# Design review: a minibinder for the small ribosomal subunit protein bS6 from Sediminispirochaeta

Target, small ribosomal subunit protein bS6 (possibly one domain of it): MRTYELTTIFKMSDEEFSKGKEFVSAELEKAGATIKSQEDKGIREFAYPIKKEKRGRYLYLETELNPAKVIDLERAFLLSDSVLKFLFVKKES

Starting binder design: QKYTFTFSGDRNMSLEDILNFIDIFAERVKNIIEKGKMDEKELEELYEKFKEKIMERAKNLDEKDKRFIEQILKEDFERLKKLFQ

Structure prediction before any mutation:
């Protein structure tokens, strides 16, 4: 188990944000992760449109996660229509 | 201690995709620094790796775009270093 600083970015409507957050939480739970914290960073404008979206809603998470599960999560997020972008940052030991 | 990262993105990233990721990465790193979780040496090591990965994803872009990307990476890194003043 390692701590990951996870950034997830969703479409800005309340419906899309709620759906995306539920999806991310479900995938993290399925991977056996523990969500240590969540920060709703609100709506931010992209430097350039992403999938025709000019803005997205950012959610920062701190999660404990087995590194072996990260590739499964990356695949799930890449296939999702709910997650516009994501970023995992892990602290090495 | 060191940090590593992975991010969403295809092997054939457009200039816009790369610039968006650079911005997303810088904002998250700023957040991590502001929470006291990363020191200046860790930031330097992280951005060295980040530049390496970004330039790999940019390898098929023309030279003008690659120079622009390198300039943005340098500017973001310098801005983040100032948080330790």
């Amino acid at each position: 188990m390692r701590t990951y600083e996870l950034t997830t970015i969703f479409k800005m409507s309340d419906e899309e944000f709620s759906k995306g957050k539920e999806f991310v939480s479900a995938e993290l739970e399925k991977a056996g992760a523990t969500i240590k914290s969540q920060e709703d960073k609100g709506i931010r404008e992209f430097a350039y449109p992403i999938k025709k979206e000019k803005r997205g809603r950012y959610l920062y998470l701190e999660t404990e996660l087995n590194p072996a599960k990260v590739i499964d999560l990356e695949r799930a997020f890449l296939l999702s229509d709910s997650v516009l972008k994501f970023l995992f940052v892990k602290k090495e030991s | 201690q060191k940090y590593t990262f992975t991010f969403s993105g295809d092997r054939n990233m457009s200039l816009e995709d790369i610039l968006n990721f650079i911005d997303i990465f810088a904002e998250r790193v700023k957040n991590i620094i502001e929470k006291g979780k990363m020191d200046e040496k860790e930031l330097e090591e992280l951005y060295e790796k980040f530049k390496e990965k970004i330039m790999e994803r940019a390898k098929n872009l023309d030279e003008k775009d690659k120079r622009f990307i390198e300039q943005i990476l340098k500017e973001d890194f310098e801005r983040l270093k100032k948080l330790f003043q």

Structures here are computed models, and every effect on binding comes from a calculated interface score, not from an experiment.

## Threonine 4 to aspartate with glutamate 27 to phenylalanine

The first candidate carried both mutations, one on the binder's first strand and one on its first helix. It was a better predicted binder than the starting design and became the running best. Thr4 had hydrogen-bonded to the target's Glu92; Asp4 kept the strand's backbone pairing with Lys90 but put a like charge near Glu92. Glu27 had formed a salt bridge with the target's Arg44, whereas Phe27 packed against Arg44, Tyr58 and Tyr60. An aromatic side chain plausibly suits those two tyrosines, but the pair was not separated.

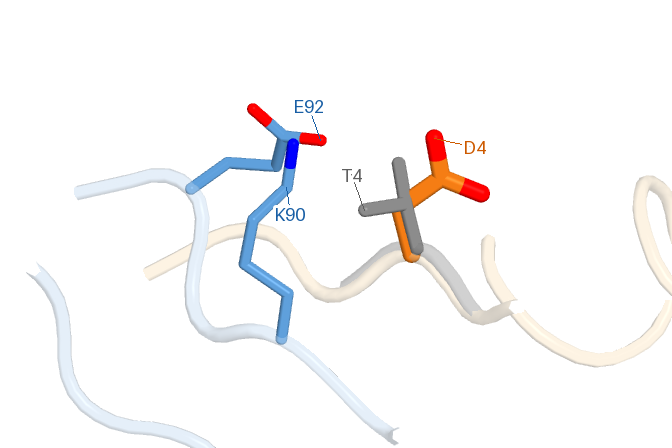
Threonine 4 to aspartate beside the target's Lys90 and Glu92, with the old side chain in gray, the new one in orange and the target's residues in blue. Dashes in these pictures mark polar contacts in a single prediction; the discussion ignores those that don't recur across predictions.

## Phenylalanine 7 to leucine with phenylalanine 27 to leucine

This candidate changed a strand residue and the newly placed helix residue. It was a far poorer predicted binder, so the running best stood. Phe7 had only grazed the target's Phe86 and Leu87, and Leu7 made no lasting contact. Leu27 still packed on Arg44 but lost both tyrosines. Elsewhere, the binder's Asn20 lost its hydrogen bond to the backbone of Ala47, and Asp23 its salt bridge with Arg44. Leucine is smaller than phenylalanine and not aromatic, which may explain the thinner contact, though the two mutations share the result.

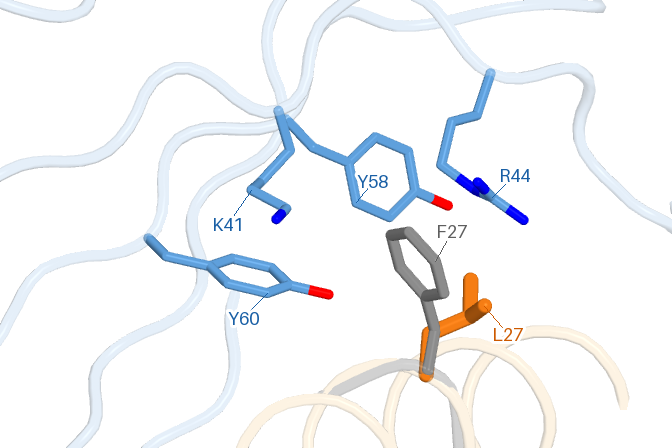
Phenylalanine 27 to leucine, with the target's Lys41, Arg44, Tyr58 and Tyr60.

## Aspartate 4 to leucine

Here a single mutation replaced the charged strand residue with a greasy one. The candidate was predicted to bind far less well, and the running best was kept. Asp4 had paired through its backbone with the target's Lys90 and packed on Glu92. The model could not place the leucine variant reliably, so its contacts cannot be compared. A likely reason for the drop is that a nonpolar side chain has little to offer charged neighbors such as Lys90 and Glu92.

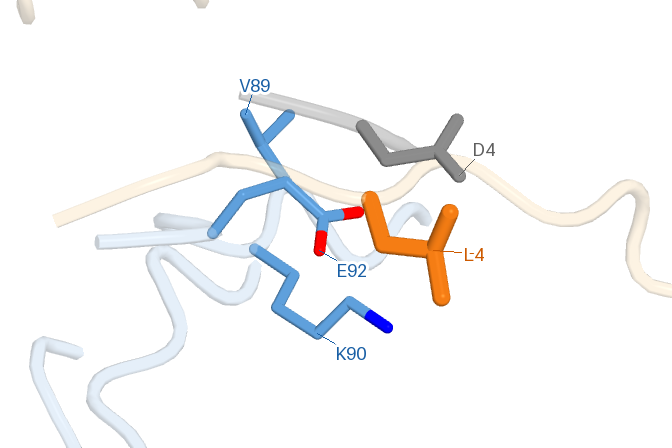
Aspartate 4 to leucine, laid onto the earlier design's pose, near the target's Val89, Lys90 and Glu92.

## Asparagine 20 to aspartate

Asn20 sits on the first helix, facing a loop of the target, and this mutation made it negatively charged. The result was a far poorer predicted binder, and the running best did not change. The asparagine side chain had hydrogen-bonded to the backbone of Ala47 and Tyr48 while packing on Tyr48 and Ile50. Again the model settled on no trustworthy placement, leaving no new contacts to read. Since the two side chains are nearly the same size, the added charge is the likelier culprit.

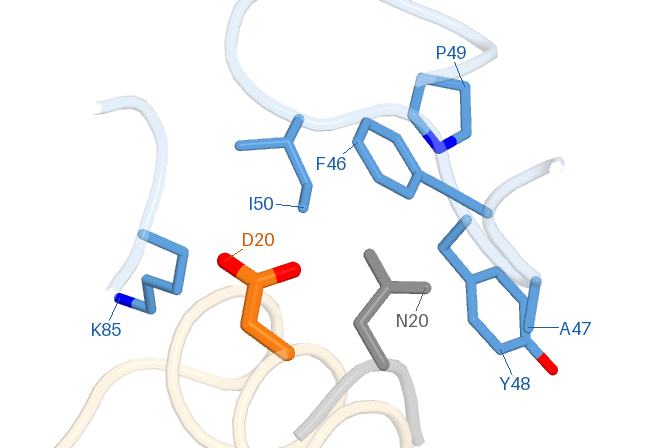
Asparagine 20 to aspartate, with the target's Phe46, Ala47, Tyr48, Pro49, Ile50 and Lys85.

## Glutamate 16 to leucine with leucine 19 to tyrosine

Both mutations fell on the first helix, where the original residues packed on the target's Tyr48. Together they gave a far poorer predicted binder, and neither was carried forward. Leu16 still packed on Tyr48, and Tyr19 touched Ala47 as well as Tyr48. The binder's Thr6 even gained packing on Glu74. These contacts do not explain the drop, and nothing here shows which mutation mattered more.

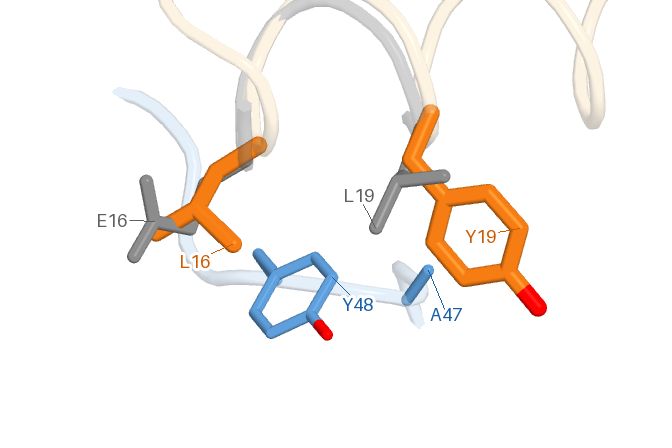
Leucine 19 to tyrosine and glutamate 16 to leucine, around the target's Ala47 and Tyr48.

## Arginine 28 to threonine

This mutation put a short side chain in place of a long, charged one on the first helix. The candidate was a better predicted binder and became the running best. Arg28 had been busy: a salt bridge with the target's Glu5, hydrogen bonds to Thr7 and to the backbone of Leu6 and Leu61, and packing on Tyr60. Thr28 kept only the Thr7 hydrogen bond, but packed on Leu87 and Val89. The binder's Ile24 also gained Thr7, Phe86 and Leu87 while losing Tyr58. The smaller side chain may have let nonpolar surfaces come together, at the price of several polar contacts.

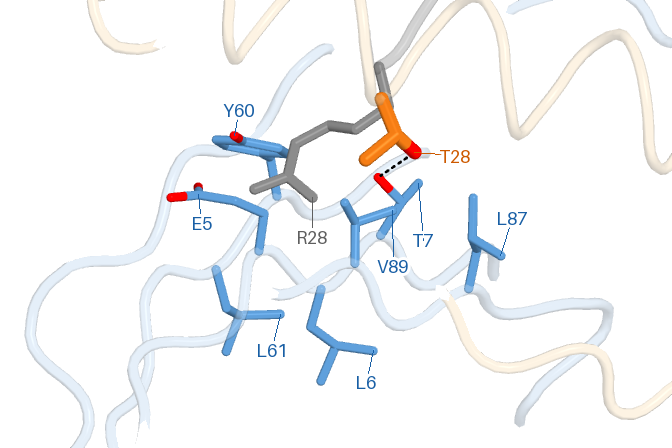
Arginine 28 to threonine, with the target's Glu5, Leu6, Thr7, Tyr60, Leu61, Leu87 and Val89.

## Aspartate 4 to threonine with phenylalanine 21 to methionine

One mutation restored the original strand residue; the other changed a helix residue that packed on the target's Lys85 and Leu87. Predicted binding was about the same, and the running best stayed in place. Thr4 recovered its hydrogen bond to Glu92 and kept the backbone pairing with Lys90. Met21 made only slight contact with Lys85 and Phe86. The binder's Tyr3 and Phe7 gained packing on Val89 and Leu87, respectively, while Ile24 lost Thr7 and Phe86. Small gains and losses may simply have offset each other.

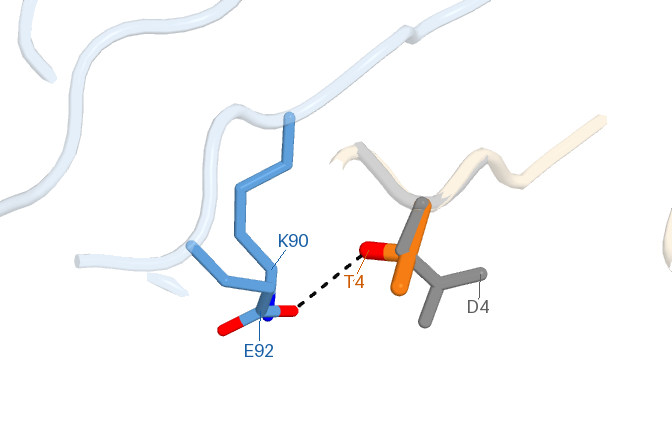
Aspartate 4 to threonine, beside the target's Lys90 and Glu92.

## Tyrosine 3 to asparagine with phenylalanine 27 to tyrosine

This candidate altered the loop leading into the first strand as well as the helix position. It proved a far poorer predicted binder, so both mutations were dropped. Tyr3 had packed on the target's Lys90 and Lys91; Asn3 instead hydrogen-bonded to the backbone of Glu92. Tyr27 kept Lys41, Arg44 and Tyr58 but lost Thr7. The backbone pairing between the binder's Lys2 and Glu92 also disappeared. Asparagine's smaller side chain offers less packing surface than tyrosine's, a possible cause, but the pair leaves the blame undivided.

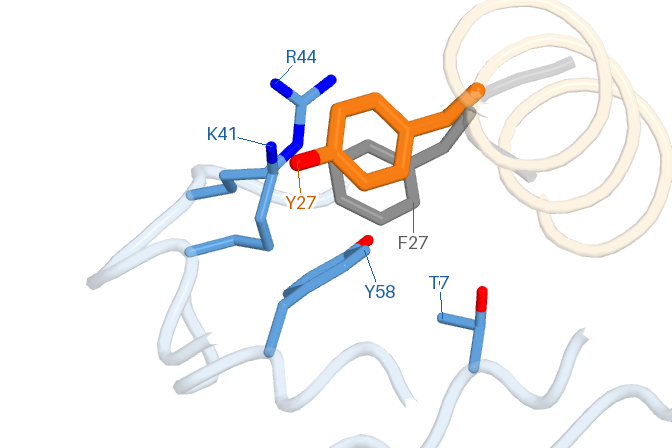
Phenylalanine 27 to tyrosine, with the target's Thr7, Lys41, Arg44 and Tyr58.

## Aspartate 4 to glutamate with asparagine 31 to tryptophan

The first mutation lengthened an acidic side chain; the second put a large aromatic one near the end of the first helix. The combination was a poorer predicted binder, and the running best remained. Glu4 gained a salt bridge with the target's Lys90 but still sat near the like-charged Glu92. Trp31 gave up Asn31's hydrogen bond to Lys41, packing on Lys41 and Tyr60 instead. On contacts alone this looks like a fair trade. Tryptophan's bulk might have carried a penalty, but neither mutation was tested alone.

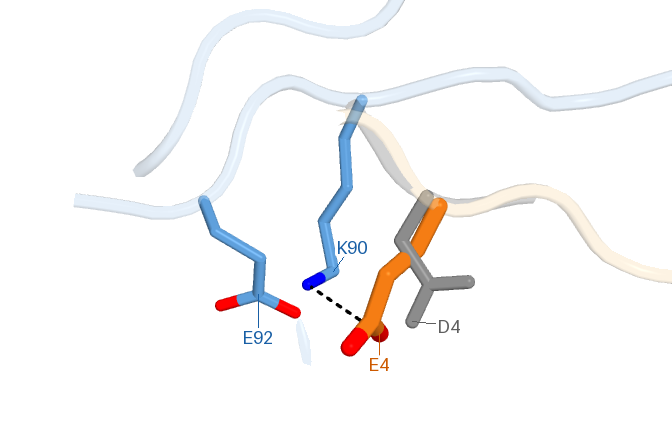
Aspartate 4 to glutamate, beside the target's Lys90 and Glu92.

## Asparagine 31 to aspartate

At the same helix position, this single mutation added a negative charge with little change in size. It made a far poorer predicted binder and was not kept. Asp31 formed a salt bridge with the target's Lys41, but it also came close to the like-charged Glu39 and no longer packed on Tyr60. The binder's Ile24 lost Thr7 and Phe86, and Phe27 lost Thr7. Repulsion from Glu39 probably contributed.

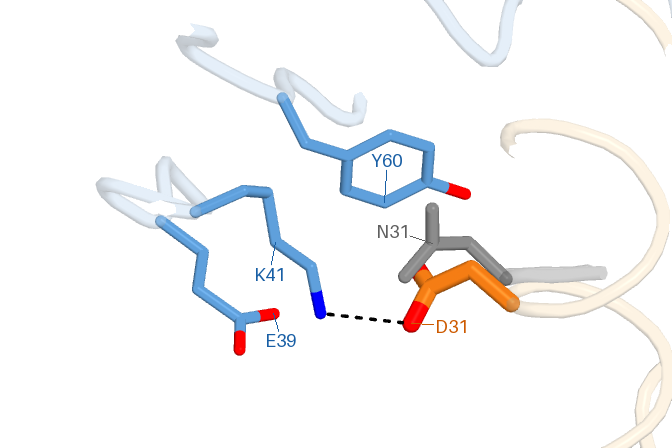
Asparagine 31 to aspartate, with the target's Glu39, Lys41 and Tyr60.

## Asparagine 20 to leucine with phenylalanine 27 to tryptophan

Two helix positions changed here, one losing its polar group and the other gaining a larger ring system. This was a poorer predicted binder than the running best, which carried on unchanged. Leu20 packed on the target's Phe46 and Ile50, but it lost Asn20's hydrogen bonds to the backbone of Ala47 and Tyr48. Trp27 kept all of Phe27's contacts and added Tyr60. Leucine's side chain cannot hydrogen-bond, which may account for some of the drop; the share due to tryptophan is unknown.

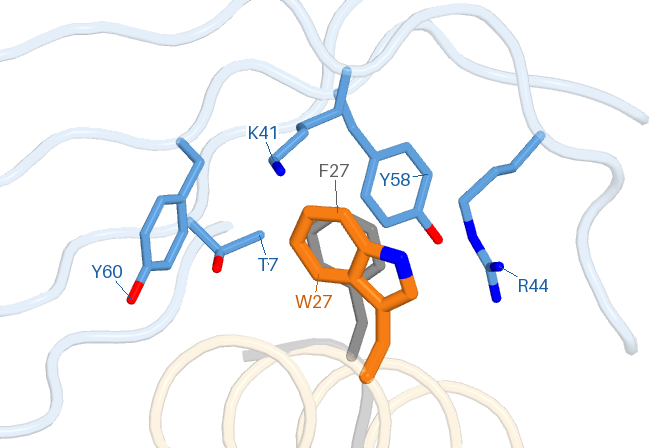
Phenylalanine 27 to tryptophan, with the target's Thr7, Lys41, Arg44, Tyr58 and Tyr60.

## Aspartate 4 to glutamine with threonine 6 to valine

Both mutations lay on the first strand. The candidate was predicted to be a poorer binder, and neither mutation was adopted. Gln4 kept its contacts with the target's Lys90 and added a hydrogen bond to Glu92. Val6 kept the backbone pairing with Phe88 and packed on Val70 and Phe88, but lost Thr6's hydrogen bond to Glu74. Valine's side chain cannot replace that bond, a possible reason for the result, though the two changes were not separated.

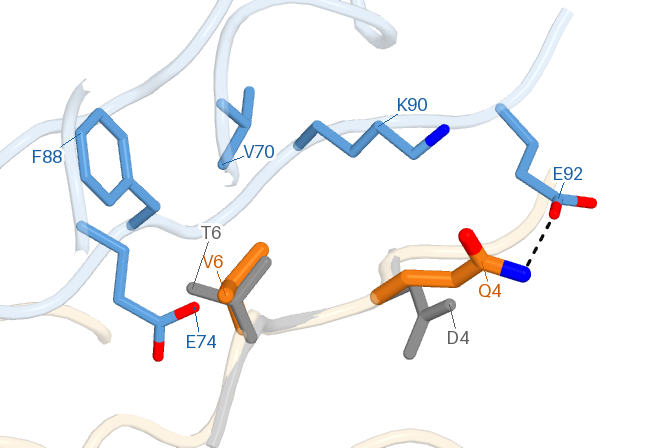
Threonine 6 to valine and aspartate 4 to glutamine, with the target's Val70, Glu74, Phe88, Lys90 and Glu92.

## Phenylalanine 5 to valine with phenylalanine 21 to methionine

This candidate trimmed two aromatic residues, one on the first strand and one on the first helix. It was a better predicted binder and took over as the running best. Val5 packed on the target's Leu87 where Phe5 had packed on Val89; Met21 kept Leu87 but let go of Lys85. The binder's Phe7 gained packing on Leu87, and Ser8 gained hydrogen bonds with Phe86. The slimmer side chains may have let neighboring residues settle closer. Methionine 21 had made little difference alongside threonine 4, but that does not isolate valine 5 as the source of the gain.

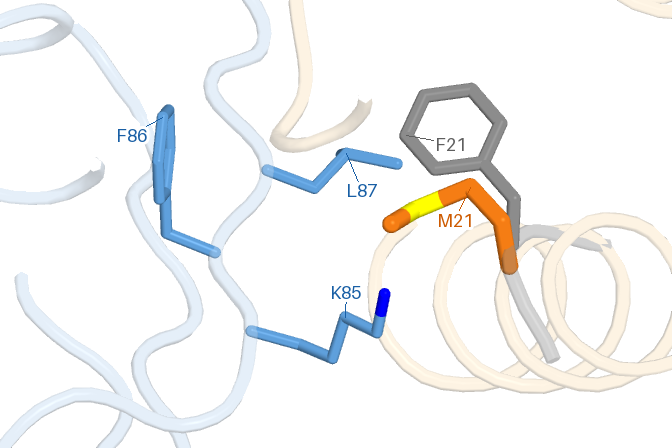
Phenylalanine 21 to methionine, with the target's Lys85, Phe86 and Leu87.

## Asparagine 31 to threonine with asparagine 60 to glycine

The first mutation returned to the end of the first helix, and the second fell in a loop without steady target contact. Predicted binding was essentially unchanged, so the running best was retained. Thr31 still packed on the target's Tyr60 but lost the hydrogen bond to Lys41. Gly60, like Asn60, made no steady contact. Threonine is small and uncharged, which may be why it was tolerated, and the Lys41 hydrogen bond does not look essential.

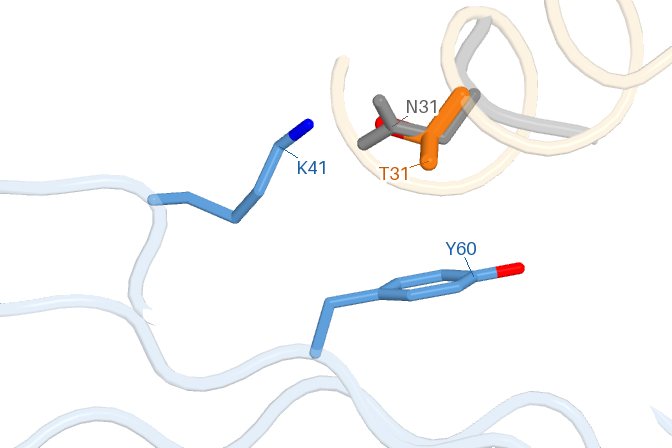
Asparagine 31 to threonine, with the target's Lys41 and Tyr60.

## Aspartate 4 to glutamate with phenylalanine 27 to tryptophan

Two mutations seen earlier with other partners were now combined. They made a poorer predicted binder, leaving the running best in place. Glu4 reproduced Asp4's contacts with the target's Lys90, and Trp27 again added Tyr60 to Phe27's set. Meanwhile, the binder's Thr6 lost its hydrogen bond to Glu74, and Ile24 its packing on Thr7. Tryptophan's extra size may disturb its surroundings, but glutamate could be equally responsible.

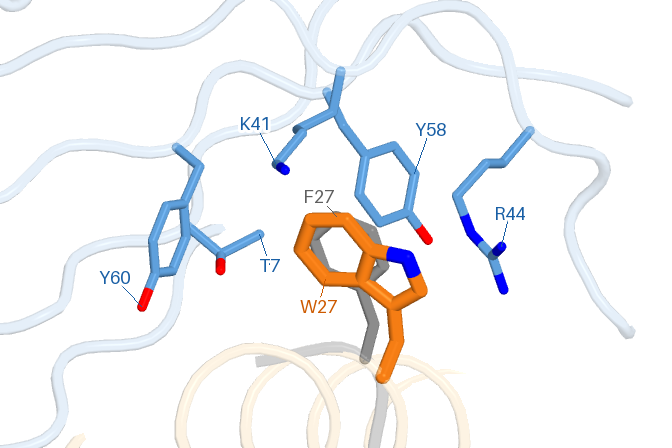
Phenylalanine 27 to tryptophan in the updated design, with the target's Thr7, Lys41, Arg44, Tyr58 and Tyr60.

## Lysine 37 to aspartate

This mutation reversed the charge of a loop residue after the first helix. The candidate was predicted to bind about as well as the running best, which was kept. Lys37 had formed salt bridges with the target's Glu5 and Glu62, though close to the like-charged Lys91. Asp37 instead sat near both glutamates. The binder's Thr6 also lost its hydrogen bond to Glu74, so that contact is not clearly decisive. The contacts would suggest a loss, and they do not explain why none was predicted.

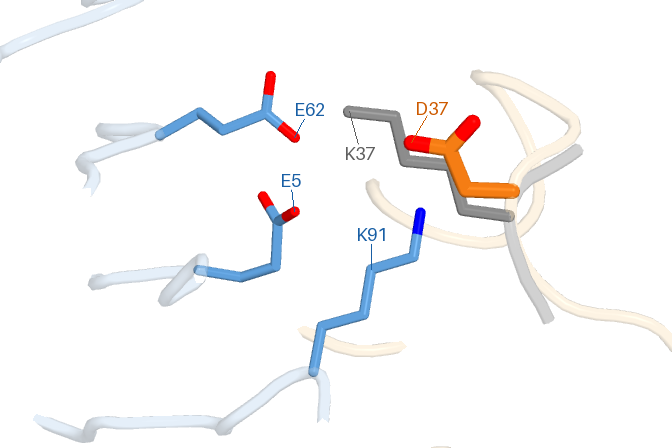
Lysine 37 to aspartate, with the target's Glu5, Glu62 and Lys91.

## Phenylalanine 27 to methionine with glutamate 42 to aspartate

One mutation changed the aromatic helix residue; the other altered a second-helix residue with no steady target contact. This was a poorer predicted binder, and the running best held. Met27 still packed on the target's Arg44 and Tyr58 but lost Thr7 and Lys41. Position 42 stayed out of contact. Methionine is nonpolar but not aromatic, and that difference may underlie the loss.

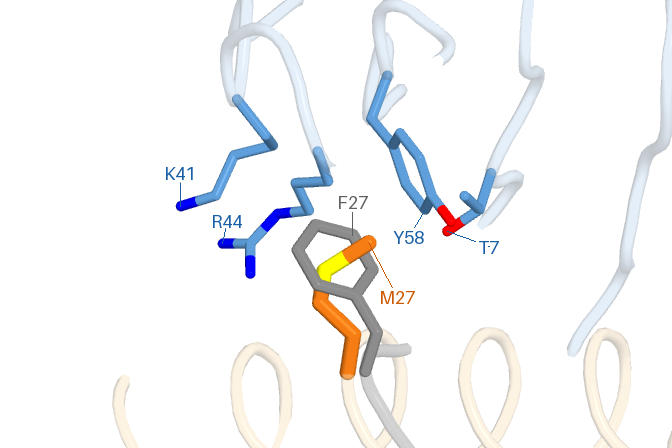
Phenylalanine 27 to methionine, with the target's Thr7, Lys41, Arg44 and Tyr58.

## Phenylalanine 27 to leucine

Leucine was now tried at this position on its own. The candidate was a poorer predicted binder, and phenylalanine stayed. Leu27 kept the target's Arg44 and Tyr58 but lost Thr7 and Lys41, while the binder's Asp4 no longer packed on Lys90. With no second mutation involved, the drop belongs to this swap, probably because leucine is smaller and lacks a ring.

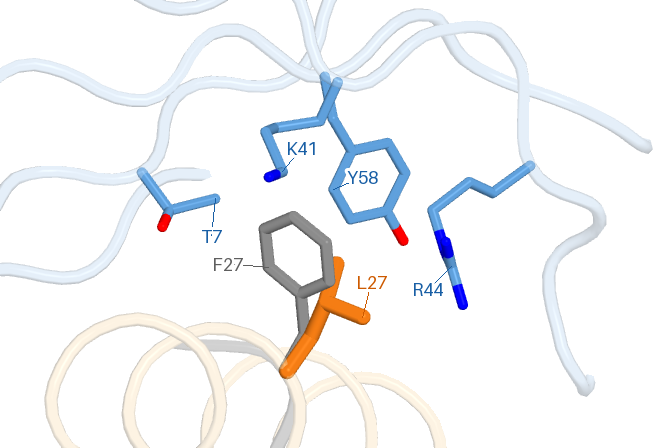
Phenylalanine 27 to leucine alone, with the target's Thr7, Lys41, Arg44 and Tyr58.

## Phenylalanine 27 to isoleucine

This single mutation tested a branched side chain at the same place. It too gave a poorer predicted binder and was set aside. Ile27 packed on the target's Arg44 and Tyr58, losing Thr7 and Lys41, and the binder's Asn31 lost its hydrogen bond to Lys41. As with leucine, the smaller, nonaromatic side chain probably covers this patch less well.

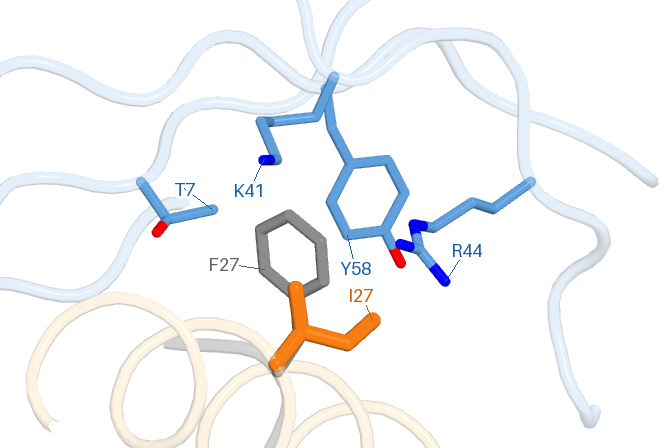
Phenylalanine 27 to isoleucine, with the target's Thr7, Lys41, Arg44 and Tyr58.

## The best design and what this target wants

The best design was the candidate that introduced valine 5 and methionine 21. It also carries aspartate 4, phenylalanine 27 and threonine 28, and it is a far better predicted binder than the starting design.

Best binder design: QKYDVTFSGDRNMSLEDILNMIDIFAFTVKNIIEKGKMDEKELEELYEKFKEKIMERAKNLDEKDKRFIEQILKEDFERLKKLFQ

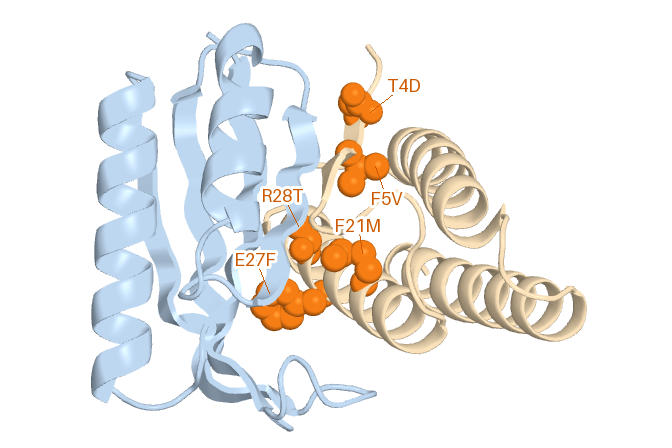
The whole complex, with the target in pale blue, the binder in pale orange and the side chains that differ from the starting design as orange spheres.

The predictions favor a binder whose first strand pairs through its backbone with the target's Phe86, Phe88 and Lys90, while its first helix covers the neighboring surface.

Position 27 gives the clearest lesson. Phenylalanine suits the patch formed by Thr7, Lys41, Arg44 and Tyr58; leucine and isoleucine were each predicted to be poorer on their own. Methionine, tyrosine and tryptophan appeared only in losing pairs, so the case against them is weaker.

At position 20, the predictions favor asparagine, whose side chain reaches the backbone of Ala47 and Tyr48. Aspartate should be avoided, and leucine looks doubtful. Position 28 favors small threonine over arginine, despite the polar contacts given up. Position 31 wants a small, neutral side chain: asparagine or threonine, not aspartate, with tryptophan uncertain.

Position 4 accepts aspartate and probably threonine, but not leucine; glutamate and glutamine remain unresolved. Valine 5 and methionine 21 are favored as a pair, without separate credit. Keeping Tyr3, Thr6, Phe7, Glu16 and Leu19 is the cautious choice, since changes there were predicted to be poorer only in combination. Lysine 37 looks open to change, even though its salt bridges suggest otherwise.